# Design review of a nanobody against ATP synthase subunit delta

The target was ATP synthase subunit delta from Chloroflexota.

Target sequence: MASSVIKRYGKAILDIAVEKNNKEIWIDNFRNSKDVMSDEDLKSFLISPEVPNSEKYKSINTLFTGFDKLFINFLKVLITKGQVNFYEGIMNEFFDQNQISEGKVSATITSFVDLSKAQEVEIIKKICEVFEVDDVDINKKLDKSILGGYIIKVGDTIIDCSTKNKLNDLQDHLLRSTAL

Starting nanobody, numbered sequentially along the chain: EVQLVESGGGVVQPGGSLRLSCAASGFTFRFFSMYWYRQAAGIERELIASINSYGDTNYVDSVKGRFTISRDNSENTMYLQMNSLRAEDTGLYYCARSPRVFVPASYRPPLGSLYWGQGTLVTVSS

This is the structural model for those sequences.
């Protein structure tokens, strides 16, 4: 349920940013509001049912003077809907989508053993080549059940270079060859 | 930890001027209302000036036109410019922070809810 709301906001913001050709303004406004919006005193104020929404809107206008009007309205919609607590998730969702389109991706590398620095560099280089990006954020995991090698996950894309997968592919290939 | 450190107190003649400062740390300064209180011997602390997050100010009648409260959010500092000083302005001057963010300039918090500095002494004598 929280994930659904976060995704709807993320999609709506991305659609607006594409339509207005102003993704960079949204990125800048999220980056420059991040620390302020994480302040516990401000969050408590913005969430409090004891505070009229008009006072909350006044604080937002003052804190974010010079920010894009659509960004300010987005914050006010969160206040109106009682959804200020989703701000961080929505920001992260927007950045995740934008990182994919702006030449940076996040990748999870699952490996049989710890990767050496040299292996990590080569895998990063391969990810950059395959996905046509300049940089990669790596999250590493160990999993001995893959029997060896590694699995790379980037968004919904999986590149399976595990020994387990290679054995499955070989078996599949042999079955096709005998049918011929 | 909230810390408020006053400075600028001293001895001046009647009609003179002083500028008090309050350096703040340990909290997001620009979100809070700030106050100047003073305490004369044998009297409870009294509110004399306030400035909120929006820059709105409030003064008690005895200091209107003579004192100016201001704040510099980039330096986390509040000021009190005191002009045309009188003997009755003698006392210990305290900086205080509101208990919560974004309150009106007219808000007068209970004294026990405020966060206080140590005070700076102002003596007006001939």
């Amino acid at each position: 349920m929280a994930s659904s709301v976060i995704k709807r906001y993320g999609k709506a913001i991305l659609d607006i940013a594409v339509e207005k050709n102003n993704k960079e303004i949204w990125i800048d406004n999220f980056r420059n509001s991040k620390d302020v919006m994480s302040d516990e005193d401000l969050k408590s104020f913005l969430i409090s049912p004891e505070v009229p929404n008009s006072e909350k809107y006044k604080s937002i206008n003052t804190l974010f003077t010079g920010f894009d009007k659509l960004f300010i309205n987005f914050l006010k919609v969160l206040i109106t809907k009682g959804q200020v607590n989703f701000y961080e998730g929505i920001m992260n969702e927007f950045f995740d989508q934008n990182q994919i389109s702006e030449g940076k991706v996040s990748a999870t590398i699952t490996s049989f053993v710890d990767l050496s620095k040299a292996q990590e560099v080569e895998i990063i280089k391969k990810i950059c080549e395959v996905f046509e990006v300049d940089d990669v954020d790596i999250n590493k995991k160990l999993d001995k059940s893959i029997l060896g090698g590694y699995i790379i996950k980037v968004g919904d894309t999986i590149i399976d270079c595990s020994t387990k997968n290679k054995l499955n592919d070989l078996q599949d290939h042999l079955l096709r060859s005998t049918a011929l | 930890e909230v810390q408020l450190v006053e400075s600028g107190g001293g001895v001046v003649q009647p009609g003179g001027s002083l500028r008090l400062s309050c350096a703040a740390s340990g909290f997001t300064f620009r979100f809070f209302s700030m106050y100047w209180y003073r305490q004369a011997a044998g009297i409870e602390r009294e509110l004399i000036a306030s400035i909120n997050s929006y820059g709105d100010t409030n003064y008690v009648d005895s200091v209107k036109g003579r004192f100016t409260i201001s704040r510099d959010n980039s330096e986390n500092t509040m000021y009190l410019q005191m002009n045309s000083l009188r003997a009755e302005d003698t006392g210990l001057y305290y900086c205080a922070r509101s208990p919560r963010v974004f309150v009106p300039a007219s808000y007068r918090p209970p004294l026990g809810s405020l966060y206080w500095g140590q005070g700076t002494l102002v003596t007006v004598s001939s």

Nothing was measured in a laboratory: every structure and every effect on binding was a computed prediction.

## 1. p.Phe32Thr and p.Phe102Ile

Together, p.Phe32Thr in CDR1 and p.Phe102Ile in CDR3 yielded a binder predicted to grip the target far less firmly than the starting design, which remained the template for further substitutions. Binder Phe32 had rested against target Asp41, and binder Phe102 against target Leu42, Phe45, Ser59 and Leu63. The mutant could not be placed reliably on the target. Losing aromatic surface probably hurt, but the two effects could not be separated.

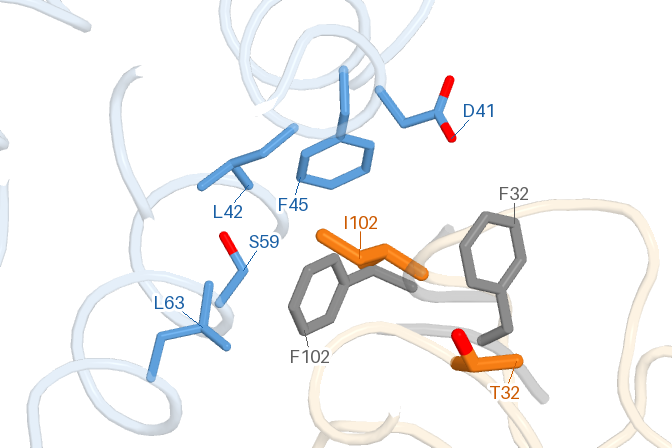
Binder p.Phe32Thr and p.Phe102Ile, with old side chains gray, new ones orange, and target Asp41, Leu42, Phe45, Ser59 and Leu63 blue. These views use one predicted model apiece and draw its polar contacts as dashes; some don't hold up in repeat predictions, and the text doesn't count them.

## 2. p.Arg30Ile and p.Phe102Gln

Combining p.Arg30Ile in CDR1 with p.Phe102Gln was predicted to strongly disfavor complex formation, and neither was kept. Binder Arg30 had only grazed target Val36 and Leu63, whereas binder Phe102 had occupied a largely hydrophobic patch. No dependable binding geometry emerged, but a polar amide facing that patch seemed the likelier problem.

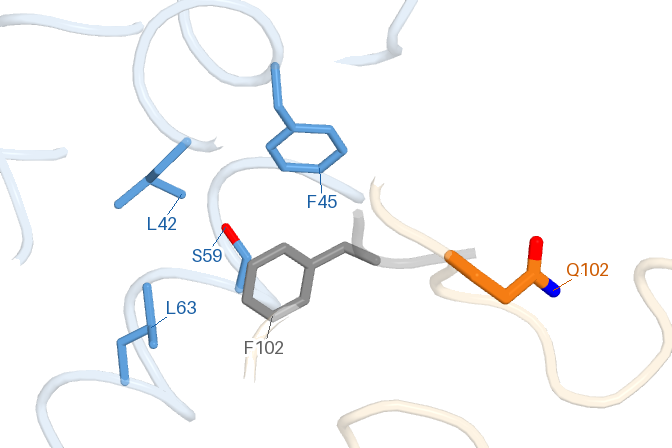
Binder p.Phe102Gln, overlaid on the template's pose, with target Leu42, Phe45, Ser59 and Leu63.

## 3. p.Tyr54Phe and p.Val101Leu

The mutant carrying p.Tyr54Phe in CDR2 and p.Val101Leu in CDR3 was compared with the template. Its predicted binding was judged worse, so the template stood. Binder Tyr54 had lain along target Lys58, Ser59 and Thr62, and binder Val101 against target Asp41 and Phe45. With the new pose uncertain, either the missing hydroxyl or the longer leucine could have been responsible.

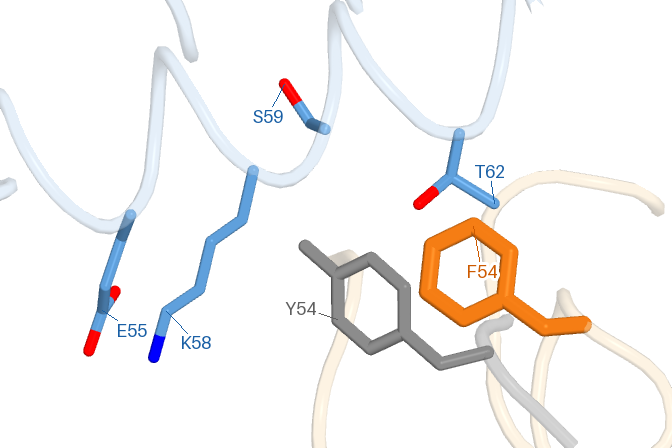
Binder p.Tyr54Phe beside target Glu55, Lys58, Ser59 and Thr62.

## 4. p.Phe31His and p.Phe102Val

With p.Phe31His in CDR1 and p.Phe102Val, the binder was expected to hold the target much less firmly, and both were dropped. Binder Phe31 had covered target Val36, Asp39, Leu42 and Leu63, sharing the leucines with binder Phe102. The mutant found no convincing placement, plausibly because a more polar ring and a short branched side chain covered this nonpolar surface poorly.

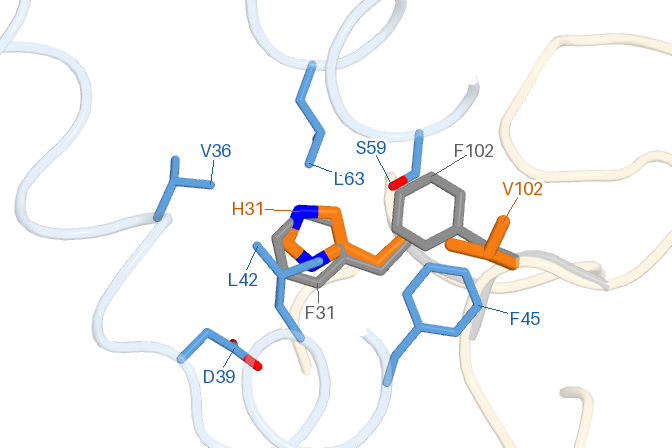
Binder p.Phe31His and p.Phe102Val, overlaid on the template's pose, near target Val36, Leu42, Phe45 and Leu63.

## 5. p.Val101Phe

On its own, p.Val101Phe was predicted to disfavor complex formation sharply, so valine stayed. It had sat against target Asp41 and Phe45, while the phenylalanine's contacts could not be established. Both side chains are hydrophobic, which suggested that this site lacked room for a bulky ring.

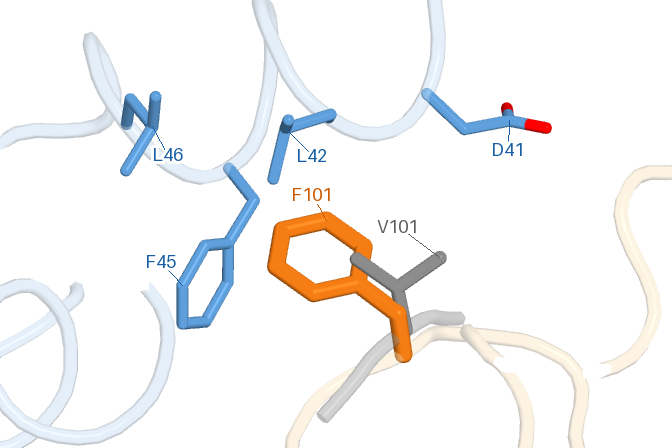
Binder p.Val101Phe, superimposed on the template's pose, with target Asp41, Leu42, Phe45 and Leu46.

## 6. p.Ser53Ala

The CDR2 mutant p.Ser53Ala was weighed against the template. Its modelled binding was judged better, and it became the new template. Serine and alanine alike only brushed target Thr62, so contacts at this position did not explain the gain. Removing the hydroxyl may have affected how the loop presented neighboring binder Tyr54.

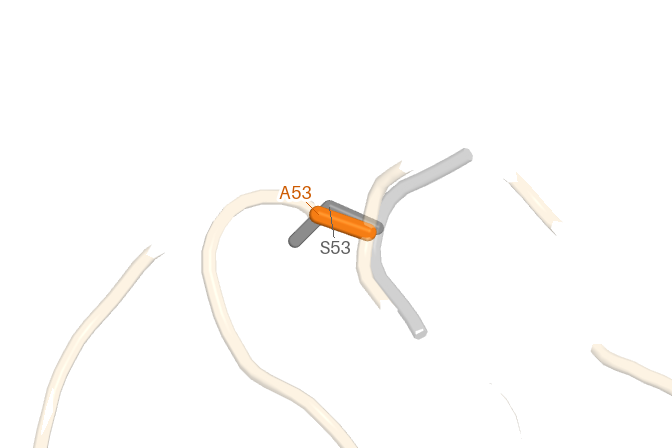
Binder p.Ser53Ala, with no target residue near enough to be drawn.

## 7. p.Tyr54Phe and p.Phe102Leu

Pairing p.Tyr54Phe with p.Phe102Leu gave a far weaker predicted grip, and the pair was discarded. In the Ala53 template, binder Tyr54 made a hydrogen bond to the backbone of target Glu55, which a phenylalanine side chain could not supply. Leucine kept binder position 102 hydrophobic but lacked the flat ring that had met target Leu42, Phe45, Ser59 and Leu63. Both losses may have mattered, although the modelled complex was too uncertain to tell.

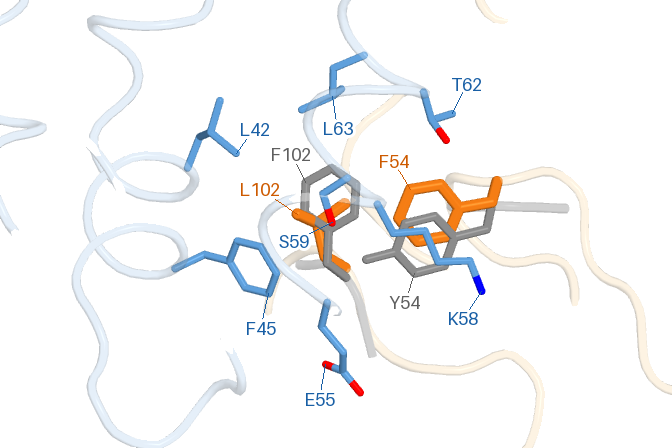
Binder p.Tyr54Phe and p.Phe102Leu among target residues including Phe45, Glu55, Ser59 and Leu63.

## 8. p.Arg30Lys and p.Tyr54Phe

The combination of p.Arg30Lys and p.Tyr54Phe was expected to disfavor complex formation and was not adopted. Binder Lys30 settled against target Leu63, which arginine had only skimmed. Binder Phe54 still lay along target Lys58, Ser59 and Thr62, but the hydrogen bond to the target's Glu55 backbone was gone. That loss was the more plausible cause, though it was not tested separately.

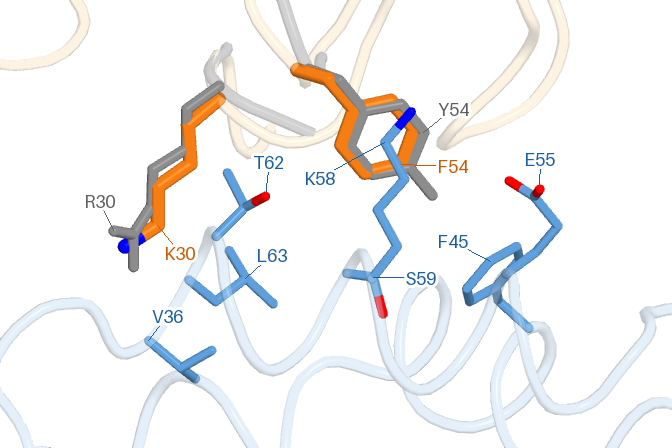
Binder p.Arg30Lys and p.Tyr54Phe near target Val36, Glu55, Lys58, Thr62 and Leu63.

## 9. p.Pro104Phe

Set against the template, the CDR3 mutant p.Pro104Phe was judged worse in predicted binding, leaving the template unchanged. Binder Pro104 had made no lasting contact with the target, whereas phenylalanine reached target Glu55. The added contact did not account for the decline; replacing a rigid proline may have altered the loop's shape.

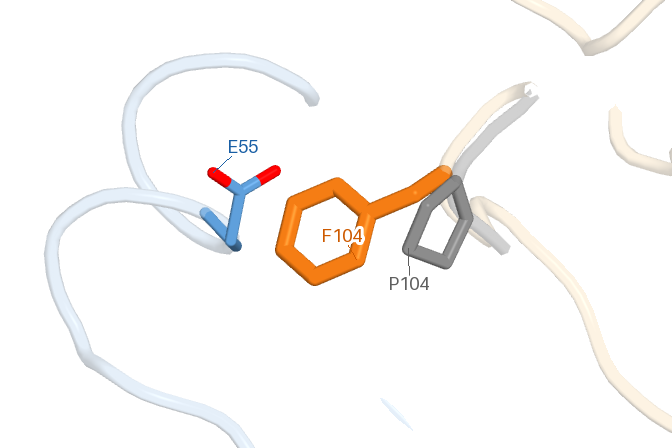
Binder p.Pro104Phe next to target Glu55.

## 10. p.Phe31Val and p.Tyr54Phe

Introducing p.Phe31Val with p.Tyr54Phe produced a binder predicted to grip less firmly, and neither was retained. Binder Val31 still touched target Leu63 but lost target Val36, Asp39 and Leu42, consistent with its shorter reach. Binder Phe54 again kept its packing without the backbone hydrogen bond. Binder Arg30 moved into contact with target Leu63, apparently too little to compensate.

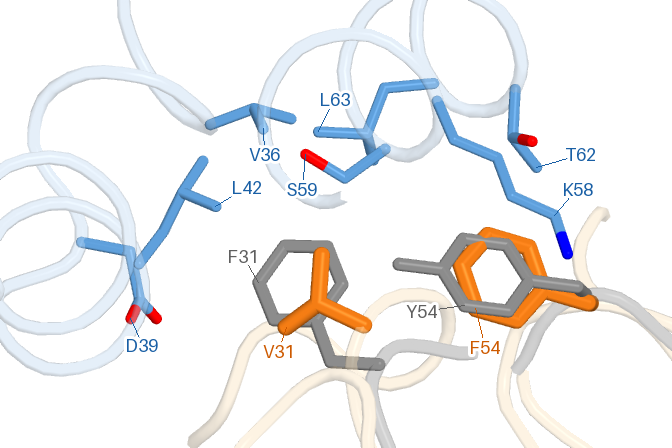
Binder p.Phe31Val and p.Tyr54Phe near target Val36, Leu42, Lys58, Ser59 and Leu63.

## 11. p.Phe32Ser

The single substitution p.Phe32Ser was computed to disfavor complex formation, so phenylalanine remained. Its ring had leaned on target Asp41, whereas serine made no consistent contact. Binder Arg97 gained a salt bridge with target Asp41, and binder Tyr54 a hydrogen bond to the backbone of target Ser59. These polar gains seemingly failed to replace the ring's contribution.

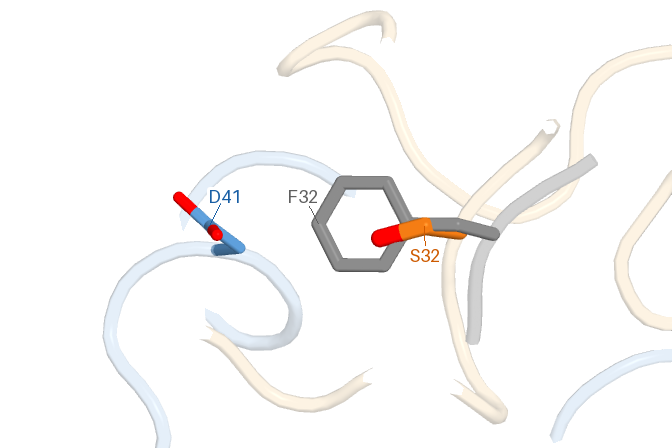
Binder p.Phe32Ser beside target Asp41.

## 12. p.Phe31Ser and p.Tyr54Trp

The mutant with p.Phe31Ser and p.Tyr54Trp was assessed against the template. Its predicted binding was judged far worse, and it was set aside. No trustworthy pose was obtained. Serine probably left target Val36, Leu42 and Leu63 poorly covered, while tryptophan may have fitted badly where tyrosine had met target Lys58, Ser59 and Thr62.

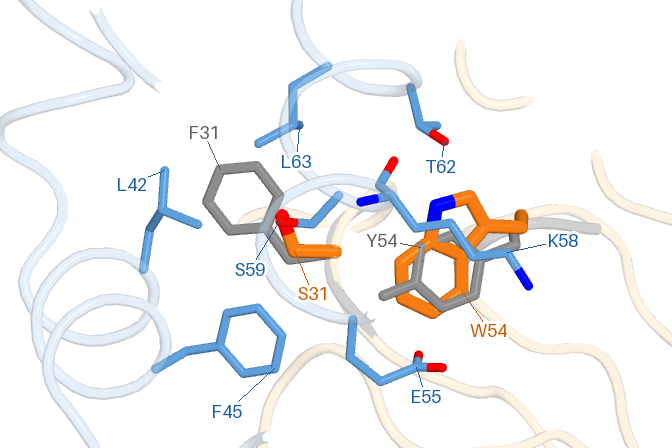
Binder p.Phe31Ser and p.Tyr54Trp, overlaid on the template's pose, near target Leu42, Lys58, Thr62 and Leu63.

## 13. p.Val101Pro and p.Pro104Phe

Together, p.Val101Pro and p.Pro104Phe yielded a binder predicted to grip far more firmly, and both entered the template. Binder Pro101 kept valine's contact with target Phe45 but not Asp41, and binder Phe104 reached target Glu55. In CDR1, binder Thr28 gained packing against target Asp39 and hydrogen bonds to target Asp41 through its side chain and backbone. Binder Phe31 lost target Val36, and binder Phe102 lost target Leu42.

Because p.Pro104Phe alone had fared worse on the same template, proline at 101 made the difference, at least alongside Phe104. Its constrained backbone may have reshaped CDR3 and subtly reseated the whole binder.

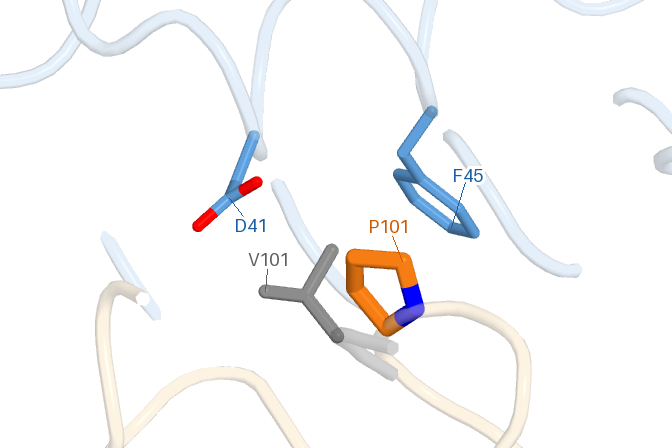
Binder p.Val101Pro with target Asp41 and Phe45.

## 14. p.Phe27Arg and p.Arg100Met

Combining p.Phe27Arg in CDR1 with p.Arg100Met in CDR3 was predicted to disfavor complex formation heavily, and neither was carried forward. Binder Phe27 had scarcely reached target Asp41, but binder Arg100 had lain against target Val51 and formed a salt bridge with target Glu55. The mutant's placement was unresolved. Neutral methionine could not preserve that charge pair, although arginine at 27 might also have disturbed CDR1.

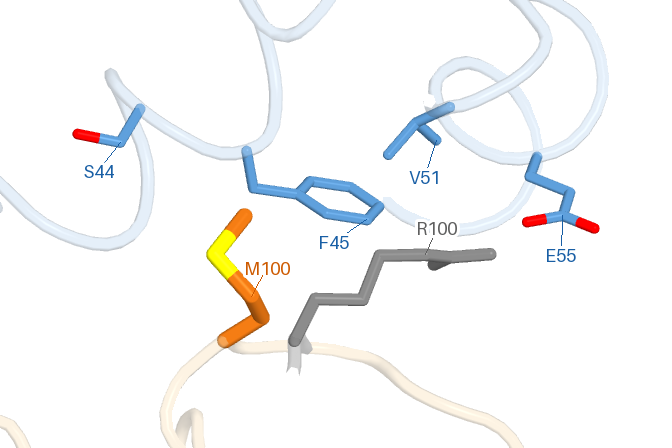
Binder p.Arg100Met with target Ser44, Phe45, Val51 and Glu55.

## 15. p.Arg30Lys and p.Phe104Leu

The mutant bearing p.Arg30Lys and p.Phe104Leu was judged better than the template in predicted binding, and replaced it. Binder Lys30 gave up arginine's marginal contacts with target Val36 and Leu63. Binder Leu104 kept target Glu55 and added target Lys58, perhaps fitting their nonpolar side-chain stems better than a rigid ring. The contacts pointed to leucine, but neither substitution was isolated.

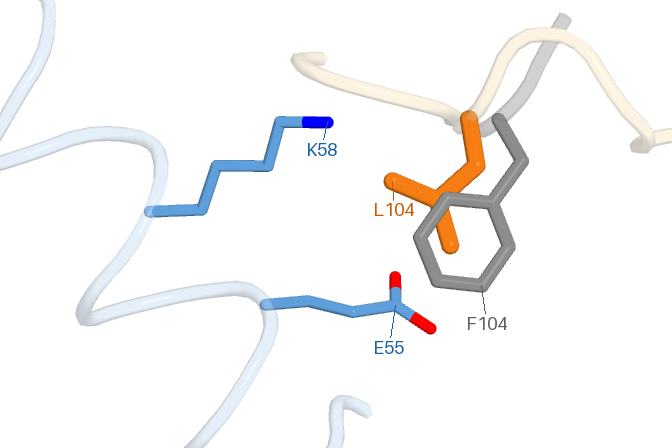
Binder p.Phe104Leu beside target Glu55 and Lys58.

## 16. p.Phe102Met and p.Leu104Thr

With p.Phe102Met and p.Leu104Thr, the binder was expected to grip far less firmly, and the template was kept. Binder Phe102 had contacted target Phe45, Ser59 and Leu63, and binder Leu104 had met target Glu55 and Lys58. The new contacts could not be assigned with confidence. Flexible methionine may have been a poor substitute for the ring, and threonine offered less nonpolar surface than leucine.

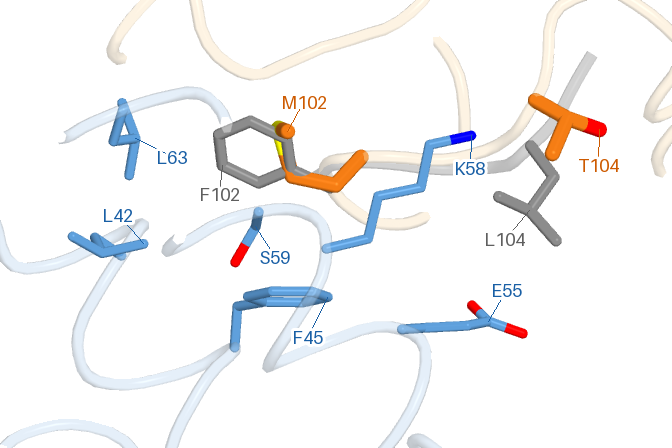
Binder p.Phe102Met and p.Leu104Thr, superimposed on the template's pose, near target Phe45, Glu55, Lys58 and Leu63.

## The best design

Mutant 15 ranked highest, with a confidently modelled interface and far better predicted binding than the start. Its net substitutions were p.Arg30Lys, p.Ser53Ala, p.Val101Pro and p.Pro104Leu.

Final sequence: EVQLVESGGGVVQPGGSLRLSCAASGFTFKFFSMYWYRQAAGIERELIASINAYGDTNYVDSVKGRFTISRDNSENTMYLQMNSLRAEDTGLYYCARSPRPFVLASYRPPLGSLYWGQGTLVTVSS

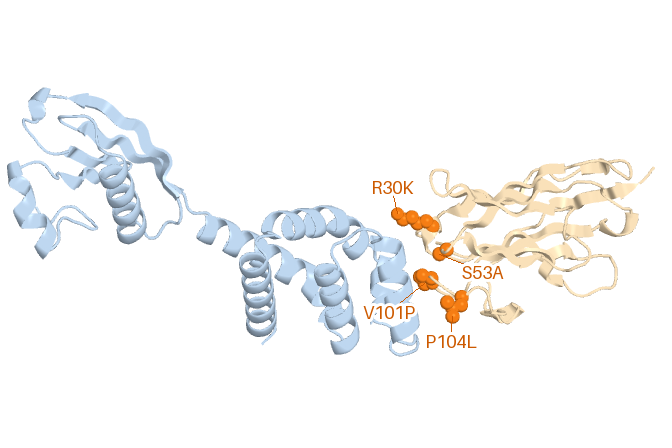
The final complex, with the target pale blue, the binder pale orange, and side chains differing from the start as orange spheres.

## What this target wants from a binder

On this mostly helical site, the predictions favored aromatic packing flanked by polar anchors. Binder Phe31 covered target Asp39, Leu42 and Leu63, binder Phe102 met target Phe45, Ser59 and Leu63, and binder Phe32 rested on target Asp41. Tyrosine suited binder position 54, combining packing along target Lys58, Ser59 and Thr62 with a hydrogen bond to the target backbone, at Ser59 in the final model. Binder Thr28 supplied hydrogen bonds to target Asp39 and Asp41, and binder Arg100 a positive charge for target Glu55.

Elsewhere on the binder, the predictions favored alanine at 53 and compact proline at 101, accompanied by leucine at 104. Lysine at 30 had no demonstrated benefit of its own.

They argued against a bulky ring at binder position 101, serine at 32, and phenylalanine at 104 without proline at 101. Every mutant that replaced binder Phe31, Tyr54, Arg100 or Phe102 also lost ground, although each carried a second substitution. Among these, the case for keeping Phe102 was strongest: mutants with isoleucine, glutamine, valine, leucine or methionine there were all predicted to bind far worse.